Nanobody binding to a helix-and-strand surface of PqqD

A surface that mixes oily side chains with charged ones poses a chemical problem: a binder must cover the nonpolar parts without stripping water from polar groups that it cannot pair. Here that surface is formed by helices, strands and loops of bacterial coenzyme PQQ synthesis protein D (PqqD), and the binder is a nanobody. All structures and binding effects below are computed predictions, with no experiments behind them.

Target sequence: MRRKINKNDNLLELIPLKNEKFDWKINEEGLVQVIILRNSMLDRIVRVFFNTPKFMKIDLDKYGSFIWNCIDGTKNIEEIGQKFKEKFGEEVEPLYERLVTYINILRNNKFIKLVKESDIND

Starting nanobody: QVQLVESGGGSVQAGGSLRLSCAASGSISSLKYMGWFRQAPGKEREGVAALFTGGFLTYYANSVKGRFTVSLDNAKNTVYLQMNSLKPEDTALYYCAATDKNASLPLSPDDFDYWGQGTQVTVSA

Predicted starting complex, target first:
């Protein structure tokens, strides 16, 4: 049973994990593109009859790409923020407001999951 | 309340460029996404490009990717759409839109609460 994140959890202590259902690639400029493969049985049927694209692609900019690359299961959101600040300095302020909102966008679109450190050791 | 005012529309020959602007005013601090939709005659309104106002993530419709660039000037609270290599099929009424809610990708008009009046873009062959 997946543990639900409740409103009492400190968001900055949670560890983001990439959702393995989504592929991603890095372009020649070092920017991340998240790839959504539509390959369920229904998707295959729709694609055959309607000639729809197999993939949907979402582009991240240099800041989003850096944060995406930090999401490796070893860092909580606060630690990711520290590395983000070390890399980019003042240009990323207000740092944690922007970071938390971006992380929530990624979670709400299912590109990542948020887990407690204790859940990773299971 | 949020008010959105578009400008920069007009007529151009195929291969040309236009830059649309959308100035946001009012209760804008809570806005999460800003972007552009368009509606050609006889067609449904479709998402063109959008950005998260905090940066990091942009979306482009496949038909405009590589040709259009969305950007935000935070100091002026103005979102821009730079449209290059314009084609006759880009002819449409272009709307600026914004929302203070999380939007699902790809963009749906139903996710956006605030709309401008629209600015016409006409691309002749």
């Amino acid at each position: 049973m997946r543990r639900k994140i409740n409103k009492n959890d400190n968001l900055l202590e949670l560890i983001p994990l990439k959702n393995e259902k989504f592929d991603w690639k890095i372009n020649e400029e070092g920017l991340v593109q998240v790839i959504i493969l539509r390959n369920s049985m229904l998707d295959r049927i729709v694609r055959v009859f309607f000639n729809t694209p197999k993939f949907m692609k979402i582009d991240l900019d240099k800041y989003g790409s850096f944060i995406w690359n930090c999401i490796d299961g070893t860092k909580n959101i606060e630690e990711i923020g520290q590395k983000f600040k070390e890399k980019f300095g003042e240009e990323v302020e207000p740092l944690y407001e922007r970071l938390v909102t971006y992380i929530n966008i990624l979670r709400n679109n299912k590109f990542i999951k948020l887990v407690k450190e204790s859940d990773i050791n299971d | 309340q949020v008010q959105l005012v578009e400008s920069g529309g007009g007529s151009v020959q195929a291969g040309g460029s236009l830059r649309l602007s959308c100035a946001a005013s009012g209760s804008i601090s809570s806005l999460k996404y800003m972007g552009w939709f368009r509606q050609a005659p006889g067609k449904e309104r479709e998402g063109v490009a959008a950005l998260f106002t905090g940066g990091f993530l942009t979306y482009y419709a496949n038909s405009v990717k590589g040709r259009f660039t969305v950007s935000l000037d935070n100091a002026k609270n103005t979102v821009y759409l730079q449209m290059n290599s314009l084609k006759p099929e880009d002819t449409a009424l272009y709307y600026c839109a914004a929302t203070d809610k999380n939007a699902s990708l790809p963009l749906s008009p139903d996710d956006f609460d605030y709309w401008g009046q629209g600015t016409q873009v006409t691309v002749s062959a």

Residues are numbered sequentially along each chain, without an antibody numbering scheme. Each round edits the parent sequence, meaning the best design so far, and is compared with it.

Round 1 changes binder Leu57 to Glu in CDR2 and Asn102 to His in CDR3. The leucine rests on target Ile58 and Leu60, while the asparagine grazes target Ile105 and Asn108. The pair is expected to hurt and is dropped. No reliable bound arrangement emerges. A carboxylate against nonpolar strand residues is a plausible cause, although the histidine may contribute.

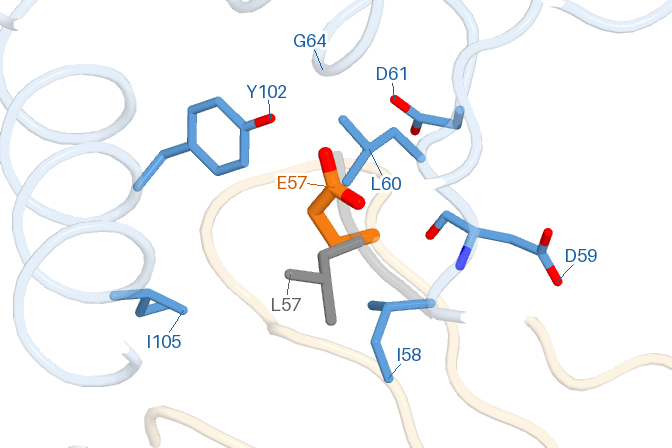
Leu57 to Glu, overlaid on the parent's pose near target Ile58 and Leu60, with the old side chain gray, the new one orange and target residues blue. In every panel, a dashed line is a polar contact in that particular model; some don't hold up in repeat predictions, and the text doesn't count them.

Round 2 changes binder Ser104 to Leu, at a CDR3 position that only brushes target Asn109. Predicted affinity is essentially unchanged, so the parent sequence stays. The new leucine and its neighbor, binder Leu105, both pack against Asn109, but covering this polar side chain apparently earns little.

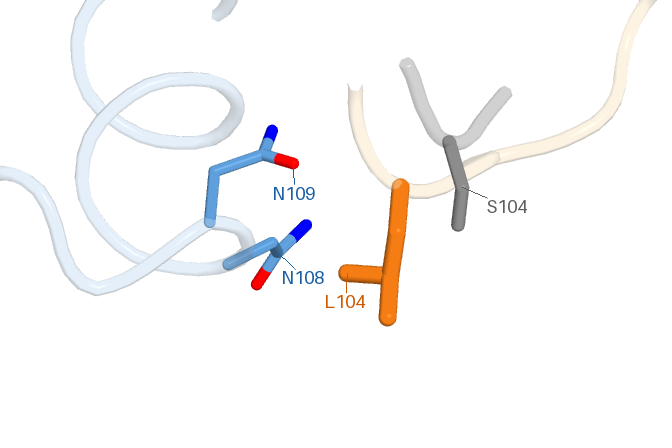
Ser104 to Leu beside target Asn108 and Asn109.

Round 3 changes binder Leu107 to Phe in CDR3, where the leucine has no lasting target contact. This edit is predicted to improve binding and enters the parent sequence. The ring reaches target Ile36, and binder Leu105 gains contact with target Phe111. In CDR2, Phe52, Phe56 and Leu57 lose contact with target Tyr102, Ile67 and Leu60, respectively. The larger side chain probably spans a gap to nonpolar surface, outweighing those losses.

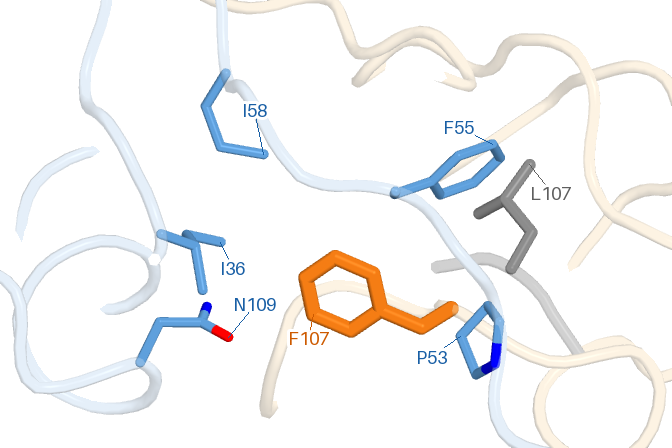
Leu107 to Phe near target Ile36, Phe55 and Ile58.

Round 4 changes binder Ser108 to Ile, at another CDR3 position without steady target contact. The edit is expected neither to help nor to hurt and is not kept. Isoleucine also fails to engage the target, so its added nonpolar surface presumably has nothing to cover.

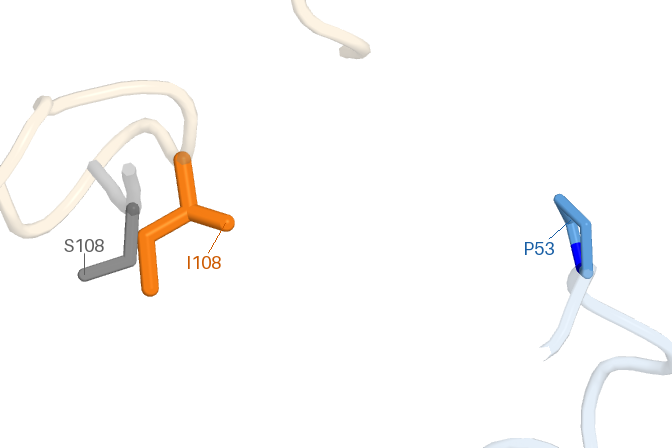
Ser108 to Ile near target Pro53.

Round 5 changes binder Phe52 to Ile and Tyr59 to Phe, both in CDR2. Phe52 lies against target Thr101 and Ile105, and Tyr59 against target Ile58. Together the edits are expected to reduce affinity, and both are discarded. Ile52 keeps the Ile105 contact and trades Thr101 for target Tyr102, Phe59 stays on Ile58, and binder Leu57 regains target Leu60. These contacts do not explain the decline, which could reflect the lost ring or the lost hydroxyl.

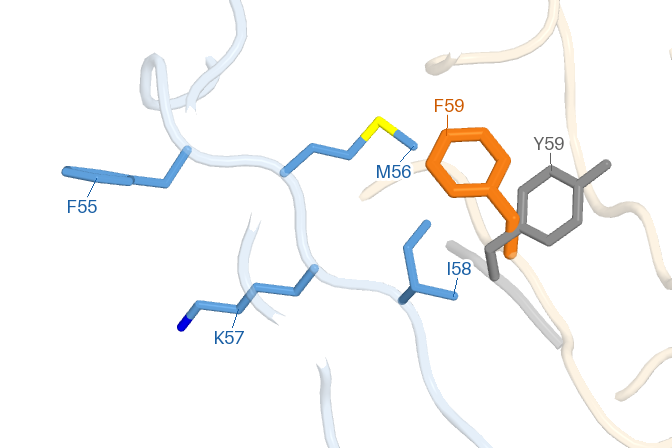
Tyr59 to Phe beside target Phe55, Met56, Lys57 and Ile58.

Round 6 changes binder Ala103 to Asp in CDR3. The alanine's backbone forms a hydrogen bond with target Asn108. The edit is expected to enhance affinity and is carried forward. Aspartate makes no persistent target contact in this model, although binder Phe56 recovers its packing on target Ile67. An indirect effect on loop shape or charge is possible, but the contacts give no clear reason.

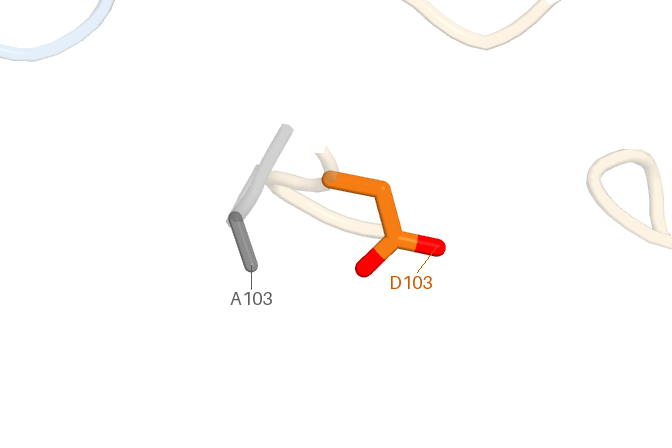
Ala103 to Asp, with the old binder overlaid on the new pose and no target residue close enough to draw.

Round 7 changes binder Phe56 to Leu and Ser104 to Leu. Phe56 sits among target Tyr63, Gly64, Ile67, Phe84, Arg98 and Tyr102, with its backbone hydrogen-bonded to target Asp61. Ser104 now hydrogen-bonds to the backbone of target Asn108. The combination is predicted to impair binding severely and is set aside. The variant has no dependable pose. Since Leu104 was neutral in an earlier parent, suspicion falls on position 56, where leucine may fill the pocket less well than a flat ring.

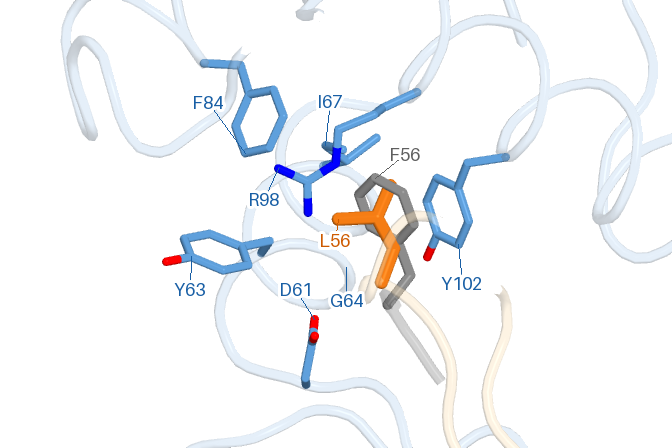
Phe56 to Leu among target Asp61, Tyr63, Ile67, Phe84, Arg98 and Tyr102.

Round 8 changes binder Leu105 to Lys. This CDR3 leucine packs against target Ile58, Ile105, Asn109 and Phe111, and its backbone hydrogen-bonds to Asn109. The edit is expected to hurt, leaving the parent sequence in place. Lysine holds none of these contacts, although binder Leu57 picks up target Ile105. The charged amine probably favors water over this largely nonpolar patch.

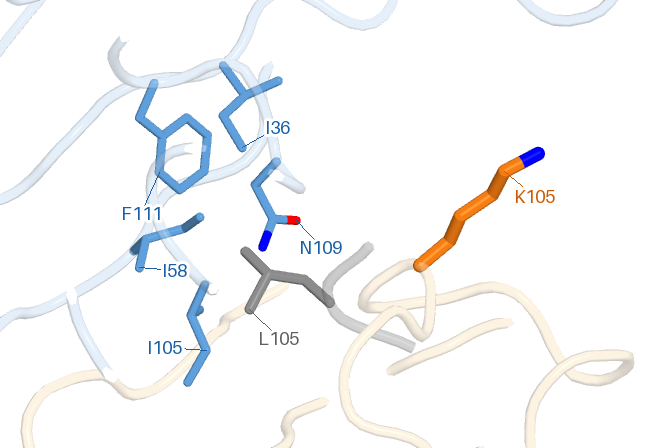
Leu105 to Lys near target Ile58, Ile105, Asn109 and Phe111.

Round 9 changes binder Phe56 to Asn and Thr58 to Trp in CDR2. Phe56 occupies the pocket beside target Tyr63 and Tyr102, and Thr58 pairs backbone to backbone with target Asp59. A large loss of affinity is expected, and neither edit is retained. The complex cannot be modelled with confidence. A small amide would poorly replace the ring, and tryptophan could disturb the backbone pairing, but the two effects cannot be separated.

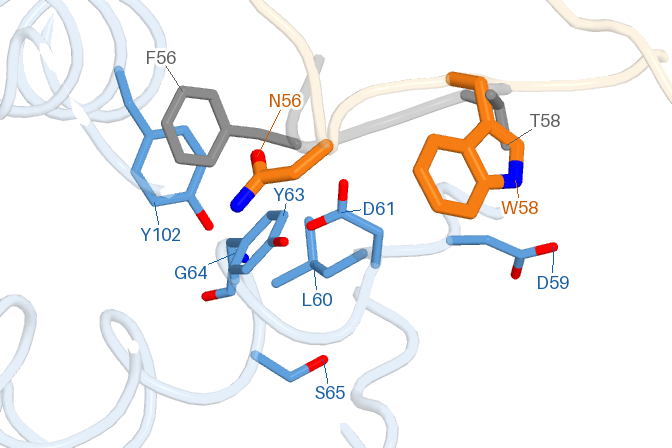
Phe56 to Asn and Thr58 to Trp, overlaid on the parent's pose near target Asp59, Asp61, Tyr63 and Tyr102.

Round 10 changes binder Leu57 to Ser. In the current parent, the leucine leans on target Tyr102. This edit alone is predicted to impair binding greatly and is rejected. No convincing pose remains. Together with round 1, this suggests that position 57 needs nonpolar bulk, which a short hydroxyl side chain cannot supply.

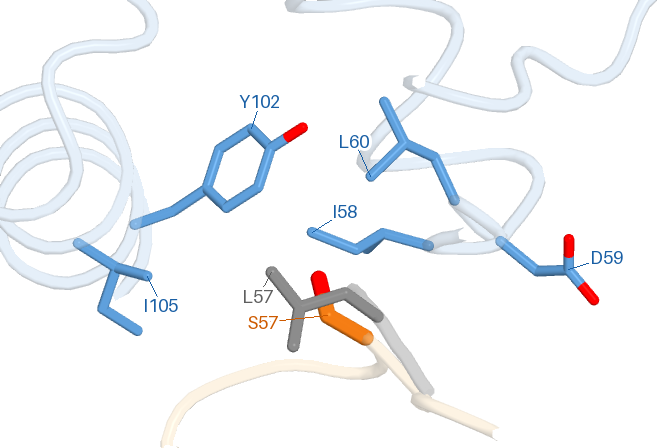
Leu57 to Ser, overlaid on the parent's pose near target Ile58, Leu60, Tyr102 and Ile105.

Round 11 changes binder Tyr33 to Glu in CDR1 and Gly55 to Pro in CDR2. Tyr33 lightly touches target Ile105, and Gly55 is just within reach of target Asp61. The pair is expected to hurt badly and is not adopted. The binder's placement becomes uncertain. Proline may distort the turn leading into binder Phe56, or glutamate may bring charge too near nonpolar surface.

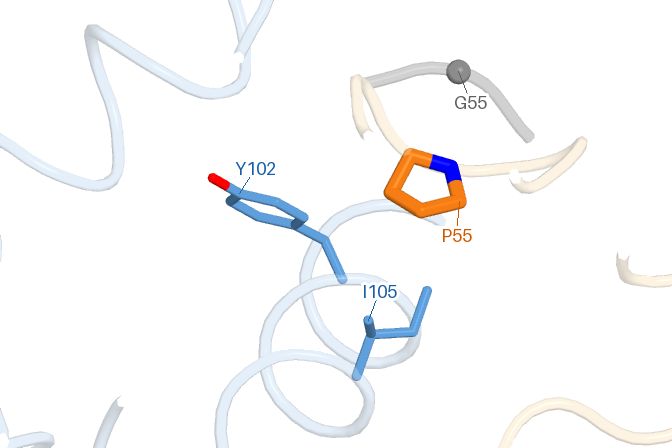
Gly55 to Pro, overlaid on the parent's pose near target Tyr102 and Ile105.

Round 12 changes binder Leu57 to Asn and Ser104 to Gly. The leucine contacts target Tyr102, and the serine bonds to the backbone of target Asn108. Affinity is expected to fall sharply, so the parent sequence stands. Again there is no trustworthy pose. A polar residue at 57 could account for this, as in round 10, though glycine may also loosen CDR3.

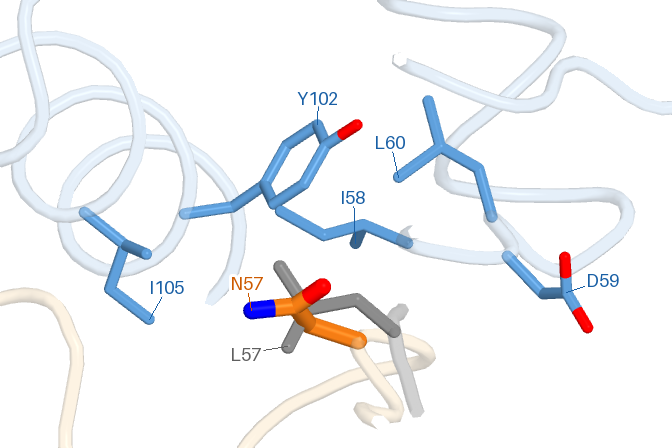
Leu57 to Asn, overlaid on the parent's pose near target Ile58, Leu60 and Tyr102.

Round 13 changes binder Ser104 to Arg and Leu105 to Ile. Ser104 bonds to the target Asn108 backbone, while Leu105 covers target Ile58, Ile105, Asn109 and Phe111. The edits are expected to help, and both join the parent sequence. Arginine only skims Asn108 and Asn109. Isoleucine preserves the leucine's packing and its backbone bond to Asn109, and binder Phe107 now lies against both target Ile36 and Ile58. CDR3 may seat better as a whole, but neither edit can be credited alone.

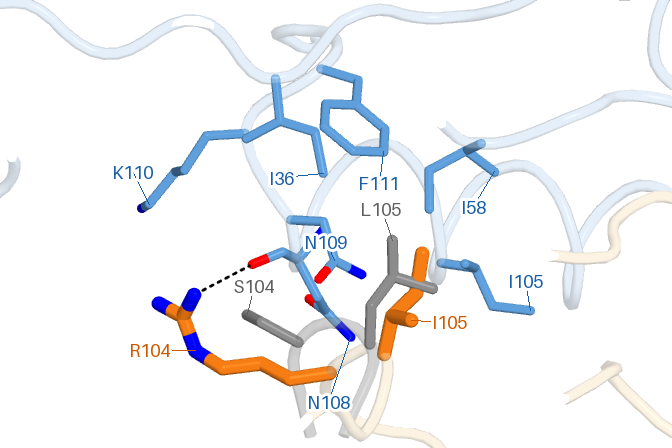
Ser104 to Arg and Leu105 to Ile near target Ile58, Ile105, Asn108, Asn109 and Phe111.

Round 14 changes binder Tyr59 to Phe and Asn102 to Asp. Tyr59 rests on target Ile58, and Asn102 makes glancing contact with target Ile105 and Asn108. Binding is predicted to be strongly impaired, and the pair is discarded. Phe59 keeps Ile58, but Asp102 has no steady contact and binder Phe107 loses Ile58. Binder Phe56 and Leu57 gain target Phe84 and Tyr102, respectively. These shifts hardly explain so large a drop. Phe59 also appeared in round 5, which hints that the hydroxyl matters without isolating it.

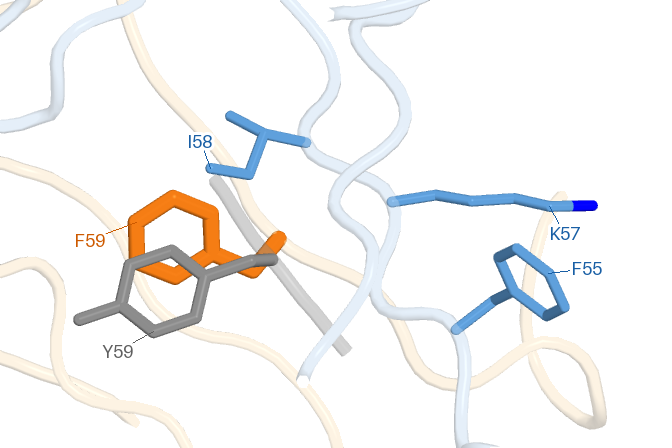
Tyr59 to Phe near target Phe55, Lys57 and Ile58.

Round 15 changes binder Phe52 to Tyr and Leu57 to Phe. Phe52 contacts target Thr101 and Ile105, and Leu57 now sits on target Ile58. The pair is expected to enhance affinity and is kept. Tyr52 retains only the Ile105 contact, whereas Phe57 spreads across target Ile58, Leu60, Tyr102 and Ile105. Binder Glu46 and Asn62 gain contact with target Lys54 and Met56, respectively, and the backbone of binder Gly54 bonds to target Arg98. A ring bridging strand and helix is a plausible source of the gain, though Tyr52 may share in it.

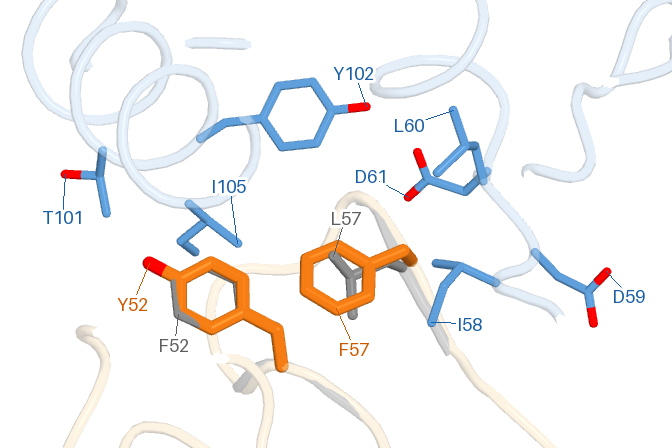
Leu57 to Phe and Phe52 to Tyr near target Ile58, Leu60, Thr101, Tyr102 and Ile105.

The round 15 design is the best overall, carrying Tyr52, Phe57, Asp103, Arg104, Ile105 and Phe107 as its edits. It is predicted to bind far better than the starting nanobody, with a confidently modelled interface.

Final nanobody: QVQLVESGGGSVQAGGSLRLSCAASGSISSLKYMGWFRQAPGKEREGVAALYTGGFFTYYANSVKGRFTVSLDNAKNTVYLQMNSLKPEDTALYYCAATDKNDRIPFSPDDFDYWGQGTQVTVSA

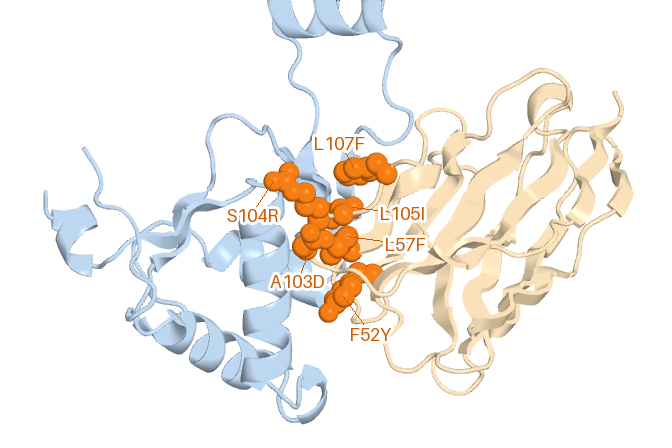
The final complex, with the target pale blue, the binder pale orange and side chains that differ from the start as orange spheres.

The predictions favor a nonpolar core built from CDR2 and CDR3. In CDR2, they favor phenylalanine at binder position 56 for the pocket around target Tyr63, Ile67, Phe84 and Tyr102, and a large hydrophobic residue at 57 between the target's strand and helix. An aromatic ring at 52 and tyrosine at 59 are also preferred, on weaker evidence from paired edits. In CDR3, they favor a branched aliphatic residue at 105 against target Ile105 and Asn109, and phenylalanine at 107 reaching target Ile36, Phe55 and Ile58.

Polar contacts frame this core in the final model. The backbones of binder Phe56 and Thr58 pair with target Asp61 and Asp59, and framework Glu46 and Lys65 form salt bridges with target Lys54 and Asp59. Binder Asp103 is favored for unclear reasons, with its backbone bonding to target Asn108. Position 104 accepts varied side chains, although arginine there lies near the like charge of target Lys110. The predictions argue against polar or charged residues at binder 57, lysine at 105 and, less directly, removing the ring at 56, and they show no reward for hydrophobic bulk added at 104 or 108.